# A nanobody against a Pseudomonas DUF1652 protein

We start with a nanobody that lays its CDR3 loop between a strand and a helix of its target, a DUF1652 domain-containing protein from the Pseudomonas syringae group.

Target sequence: MYSKPDLQRVLETAFLPSRCECVIAGETFSVKLFNPESGDIELYVTGMPLSDLASSRSIAHLVLSLREQRDLMAKMELSMRRLA

Starting nanobody: QVQLQESGGGLVQPGGSLRLSCAASGSTISDKHMGWYRQAPGKQREPVAISYSSGGTDYAEPVKGRFTISRDNAQNKVYLQMNSLKPEDTAVYYCWLADVPRREISWGQGTQVTVSS

The two are predicted to dock like this:
């Protein structure tokens, strides 16, 4: 299982130039990605199972999942603007 | 904090039906997007259905016509009615909630659906 500092290093490398803050809570973990210029939150994901941290293969899947969720968040934000 | 609890999964024969429920706490769902993803063994999570806060819905192509997402804002729940189930639908089904202003996505722990004869 990856430690919190190791997870943060992997995620920051994968999401450069974003910064990463990770928290493990009970049976789940959360990830917060920040814009380095503004400091604004780009994506905050909670409730992910600790099994996502079990191996380098699981972490690779996590990275792909987080990229999809960031893209989904951006799409949902644009859709709300068009419907306003 | 937002917590999501799925229920309604189980073992069902091909052609059968299941109704999944997702109860949200820590947030009202009326102004949130909610939906379902699924993950089969050895595969990445994939989208299944989305219920937009505006009332619209979208479905992944493999489930169109067979699955229906709905919500009950008063009970703070979202549902997935799954009909004409196929072995290919076997997966852990995850509920999720998106709070766009906060840029937050929350996931439930999942419920297993197994379609096998």

Every structure and effect here comes from computational prediction, not from measurement. Numbering runs sequentially along each chain, with no antibody scheme.

The backbones of binder Arg103, Ile105 and Trp107 hydrogen-bond to the target strand at Tyr44 and Thr46. Alongside, binder His33, Trp96, Ala98 and Val100 cover a greasy face of the target helix, made of Leu72, Met73, Met76 and Met80. Each round makes a mutation in the reference, the best design so far, beginning with this one.

## The CDR3 loop

Round 1, R102K, is computed to be neutral, so the reference stands. Arginine and lysine both merely graze target Ile41, and the positive charge is conserved. Binder Val100 picks up contact with target Met76, and binder Trp107 with target Gly47, to no evident benefit.

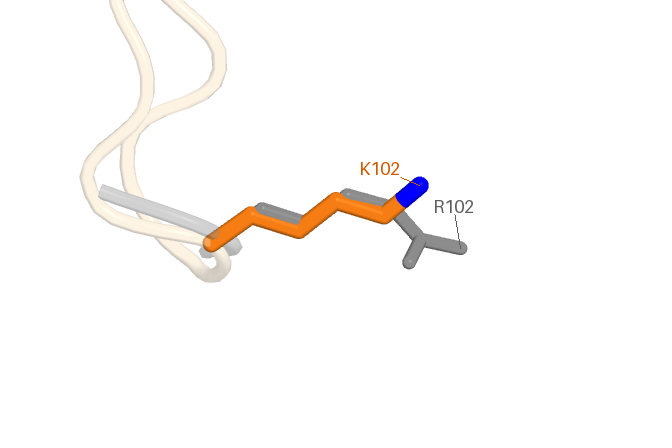
R102K has no target residue near enough to draw; in the close-ups, old side chains are gray, new ones orange and target residues blue. Here and below, any dashes link polar atoms that lie close in one sampled model; only those that persist from model to model count as bonds in the text.

In round 2, V100T makes no appreciable computed difference, and valine stays. Both side chains rest against target Met73, Glu77 and Met80. Threonine has nearly valine's branched shape, which may be why its hydroxyl is tolerated.

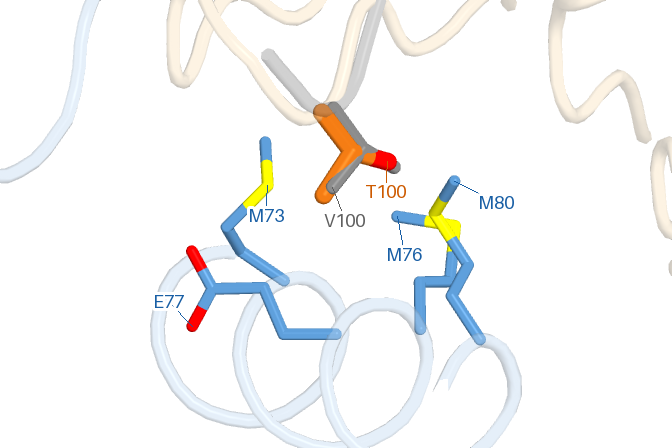
V100T beside target Met73, Met76, Glu77 and Met80.

Round 3 brings R103N, which is computed to be unfavorable. Arginine lies along target Ile41 and Glu42 and forms a salt bridge with Glu77. Asparagine keeps the Glu42 contact and the backbone pairing with target Tyr44, and hydrogen-bonds to the Ile41 backbone. Being short and uncharged, though, it gives up the salt bridge, probably the decisive loss.

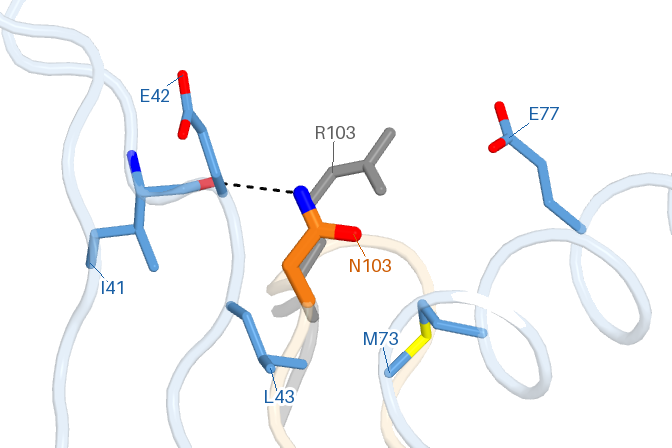
R103N with target Ile41, Glu42, Leu43, Met73 and Glu77.

For D99N, in round 4, the computed effect is negligible. Aspartate only brushes target Met73, as does asparagine, so the negative charge appears to do little here.

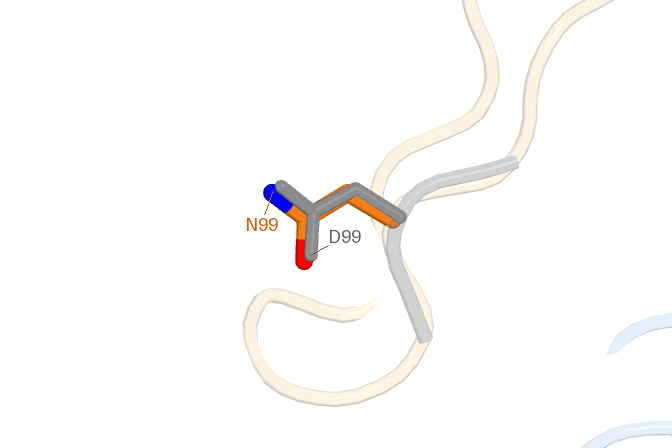
D99N, with no target residue close enough to show.

Round 5 tries D99Y, and this too is computed to be neutral. The faint touch on target Met73 disappears, and the large ring finds no lasting partner. The position seems to lie outside the working interface, and Asp99 remains.

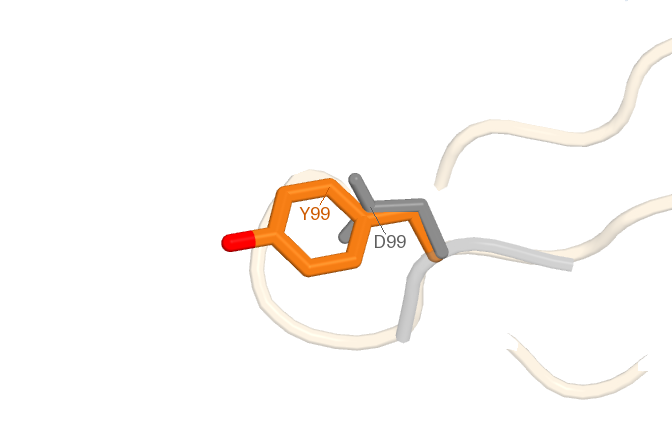
D99Y, with no target residue within drawing range.

R103V, in round 6, is computed to be strongly unfavorable. Where arginine engages target Ile41, Glu42, Tyr44 and Glu77, the valine design cannot be placed reliably, leaving no new contacts to read. Like asparagine, valine cannot form the salt bridge. It also lacks a polar group, which might explain its heavier penalty.

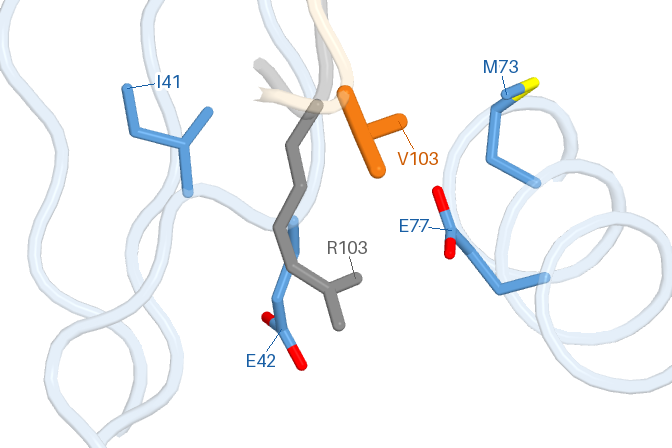
R103V with target Ile41, Glu42, Met73 and Glu77.

In round 7, the computation finds V100A unfavorable. Valine sits snugly against target Met73, Glu77 and Met80, whereas alanine only skims these and Met76. Taken with threonine, this suggests that filling the space matters more than being strictly nonpolar. The starting design is still our reference.

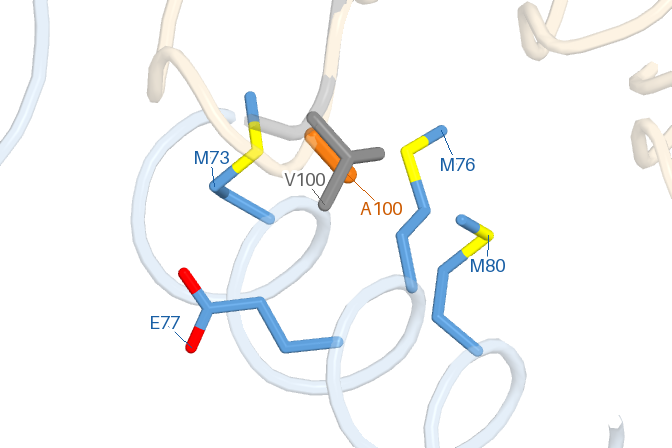
V100A facing target Met73, Met76, Glu77 and Met80.

## Around target Leu72 and Met76

Round 8, W96I at the base of CDR3, is computed to be favorable and gives us a new reference. Tryptophan leans on target Leu72 and Met76, while isoleucine has no persistent contact with the target. Elsewhere, the binder's framework Arg45 gains a salt bridge to target Asp52. Perhaps removing the bulky ring lets the nanobody settle differently: a residue can touch the target and still hinder the overall fit.

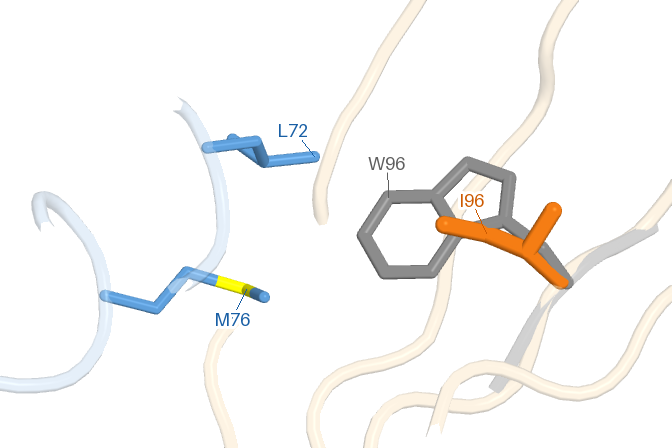
W96I near target Leu72 and Met76.

With Ile96 in place, round 9 makes I50V in CDR2, and the computed result is unfavorable. Isoleucine contacts target Leu72, while the shorter valine meets Met76 instead. The extra carbon may be what reaches Leu72, and the reference keeps it.

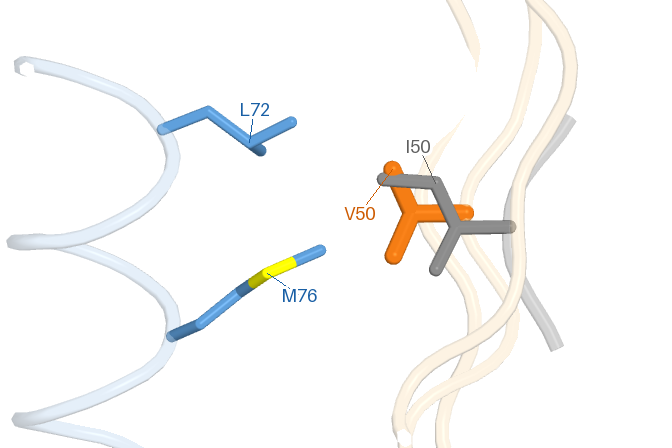
I50V alongside target Leu72 and Met76.

A98S, back in CDR3 for round 10, is computed to be highly unfavorable. Alanine and serine both sit against target Met76, so the contacts alone do not explain it. One possibility is that serine's hydroxyl loses its water against the methionine without gaining a hydrogen bond in return.

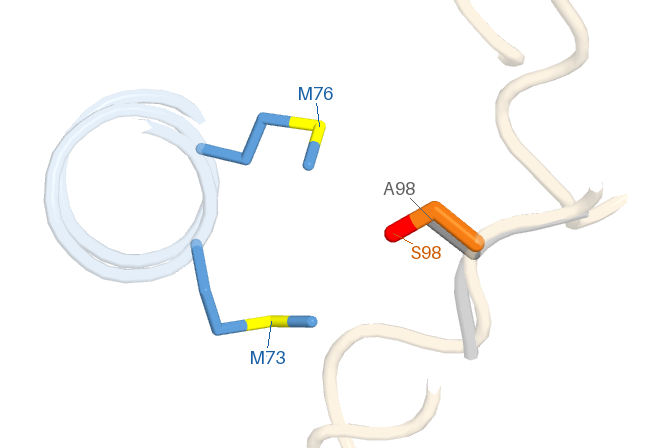
A98S next to target Met73 and Met76.

Round 11 tests I105F, computed to be unfavorable by a wide margin. This CDR3 isoleucine rests on target Gln69 and Met73 while its backbone pairs with Tyr44 and Thr46. Phenylalanine retains all that and also reaches target Leu43, Val45 and Leu72. No lost contact accounts for the penalty, but the ring may crowd the space between strand and helix. Touching more of the target need not mean fitting it better.

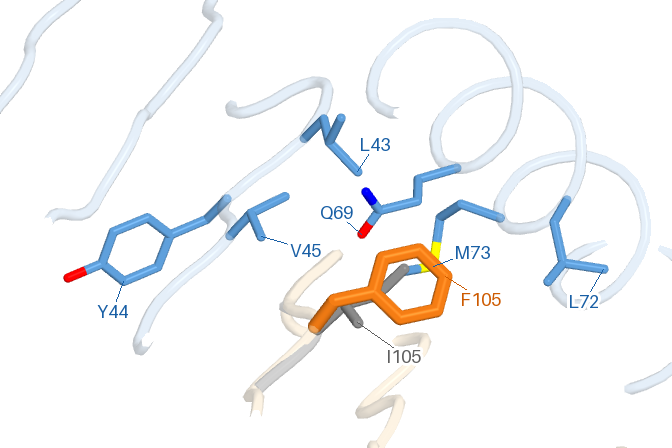
I105F among target Leu43, Tyr44, Val45, Gln69, Leu72 and Met73.

In round 12, H33W in CDR1 is computed to be strongly unfavorable. Histidine in the current reference contacts target Met76, and so does tryptophan, while binder Ile105 adds a contact with target Leu43. Nothing there is obviously harmful, though the larger ring could be awkward to accommodate against the helix. The reference still carries only W96I.

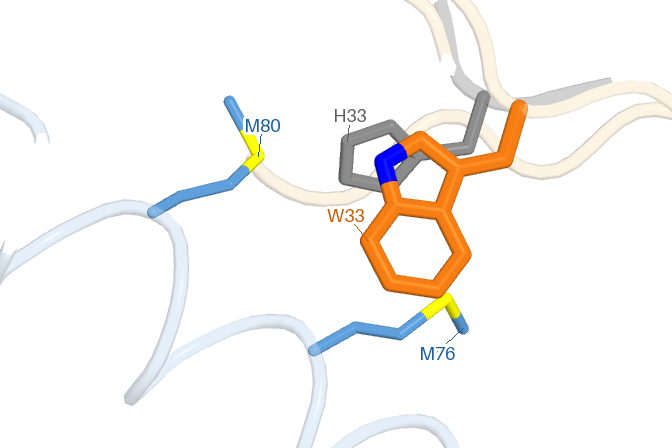
H33W opposite target Met76 and Met80.

## The rim and the target strand

S54D, the CDR2 mutation of round 13, leaves the computed outcome essentially unchanged and is not kept. Serine has a glancing contact with target Leu83, near the end of the chain, and aspartate has no stable partner. The added charge probably faces solvent.

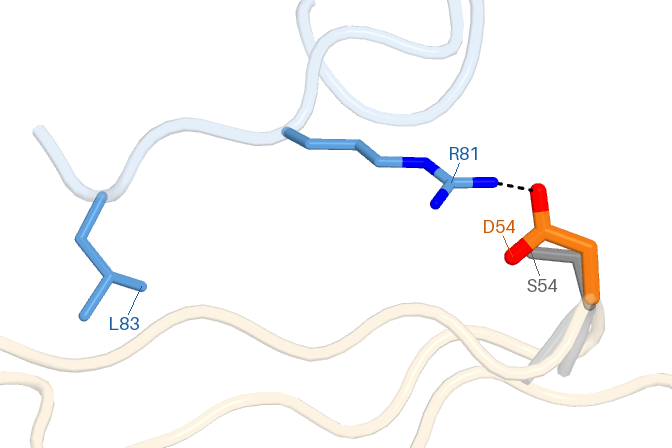
S54D with target Arg81 and Leu83.

Round 14 makes E104Q in CDR3, which is computed to be favorable and joins W96I in the reference. Glutamate and glutamine both lie against target Tyr44, so the contacts reveal no cause. Glutamine has the same reach without the charge, and may be easier to shield from water beside an aromatic ring.

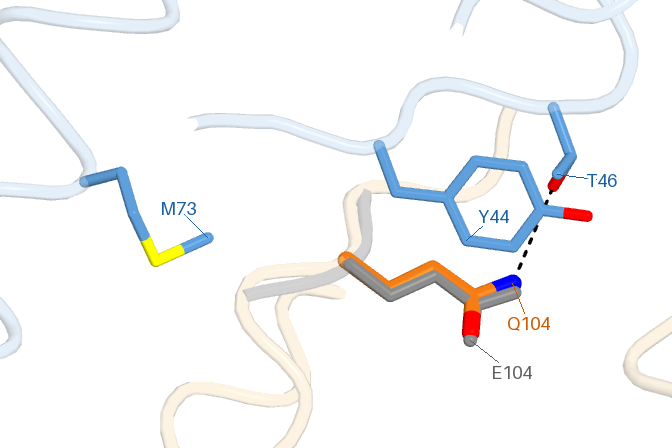
E104Q beside target Tyr44, Thr46 and Met73.

Q104G follows in round 15, and its computed effect is sharply unfavorable. Glutamine's packing against target Tyr44 gives way to faint touches on Tyr44 and Met73. Hydrogen bonds also vanish between binder Tyr37 and target Glu68, and between binder Arg103 and the backbone of target Ile41. Glycine removes the side chain and frees the backbone, which plausibly loosens the wider interface. Gln104 stays.

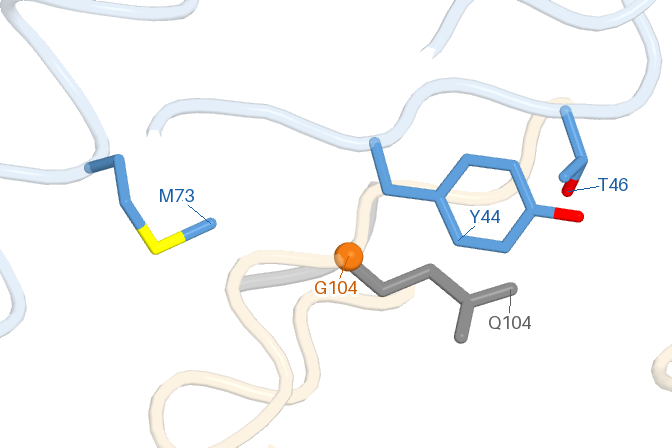
Q104G beside target Tyr44, Thr46 and Met73.

## CDR1 and CDR2 along the target helix

In round 16, Y52F in CDR2 is computed to be unfavorable, and tyrosine is retained. Tyrosine lightly touches target Lys75 and Met76, whereas phenylalanine grazes Ser79. Binder Ser54 gains packing with target Leu83, but binder Tyr37 loses its hydrogen bond and packing with target Glu68, and binder Ile50 leaves target Leu72. Removing the hydroxyl seems to shift how the nanobody sits.

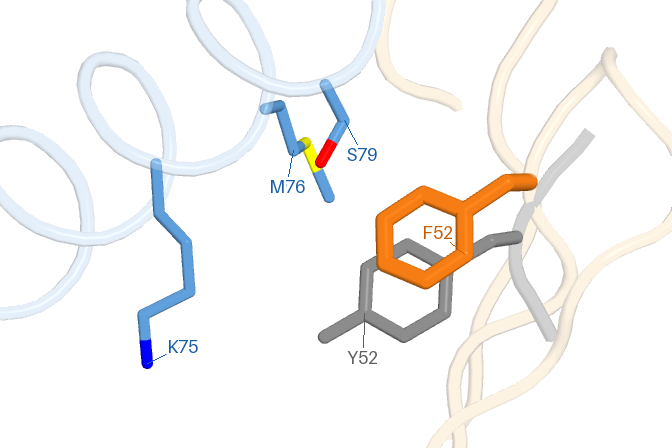
Y52F near target Lys75, Met76 and Ser79.

Round 17, H33N, is computed to be favorable, and the mutation enters the reference. Asparagine contacts target Met76 just as histidine does, so no new interaction explains the gain. Set beside the tryptophan result, it suggests that this CDR1 site prefers a compact side chain that still reaches the methionine.

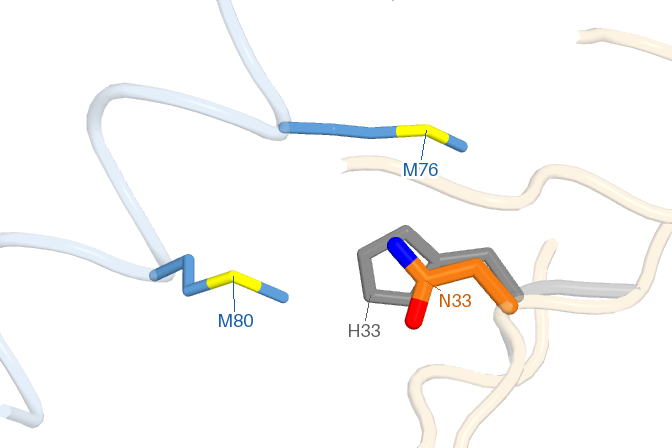
H33N opposite target Met76 and Met80.

For S54G, in round 18, the computed outcome is neutral, and serine remains. Glycine gives up the slight contact with target Leu83 at no apparent cost. As with aspartate, the interface seems indifferent to this side chain.

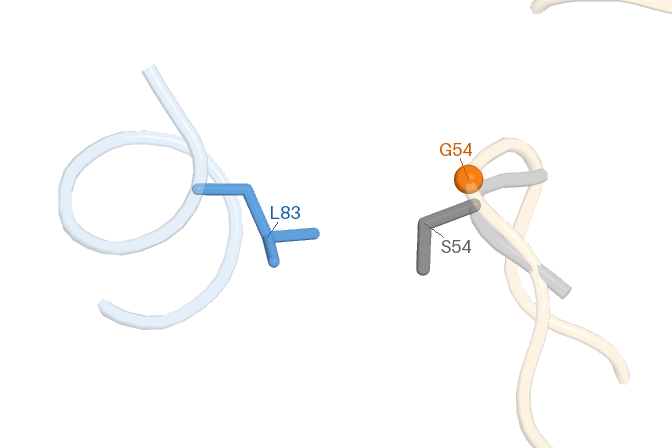
S54G near target Leu83.

## The whole interface

The best design overall is H33N/W96I/E104Q. It is computed to be far more favorable than the start, and its interface is predicted with confidence.

Final nanobody: QVQLQESGGGLVQPGGSLRLSCAASGSTISDKNMGWYRQAPGKQREPVAISYSSGGTDYAEPVKGRFTISRDNAQNKVYLQMNSLKPEDTAVYYCILADVPRRQISWGQGTQVTVSS

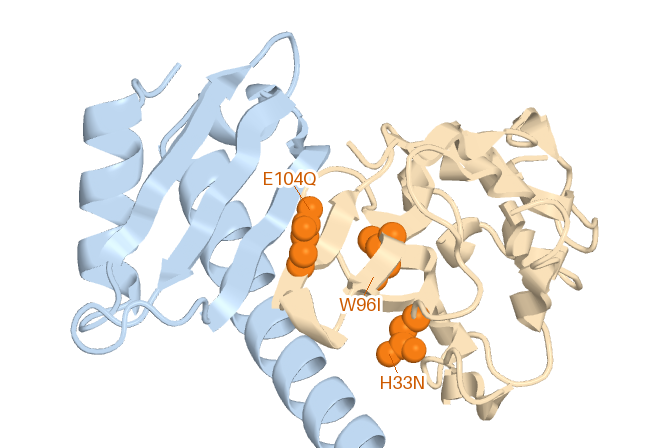
The final complex, with the target pale blue, the binder pale orange and the side chains of H33N/W96I/E104Q as orange spheres.

So what does this target want from a binder? The predictions favor a CDR3 that pairs with the target strand through the backbones of Arg103, Ile105 and Trp107, with binder Ser106 adding a hydrogen bond to target Thr46. Along that stretch, they favor a long, positive arginine at 103 to reach target Glu77, an uncharged glutamine at 104 against target Tyr44, and a medium-sized aliphatic isoleucine at 105.

Against the methionine-rich helix, they favor side chains of modest size: asparagine at binder position 33, isoleucine at 50 and 96, alanine at 98, and branched valine or threonine at 100. Binder Tyr52 does better with its hydroxyl. Around this core, the final model has binder Tyr37 hydrogen-bonded to target Glu68, and salt bridges from binder Arg45 and Asp58 to target Asp52 and Lys75, respectively, although no round mutates those binder residues.

Binder positions 54, 99 and 102 tolerate the mutations tried but gain nothing from them. The predictions argue against large aromatic rings at 33, 96 and 105, a hydroxyl at 98, shorter side chains at 50 and 100, glycine at 104, and giving up the arginine at 103.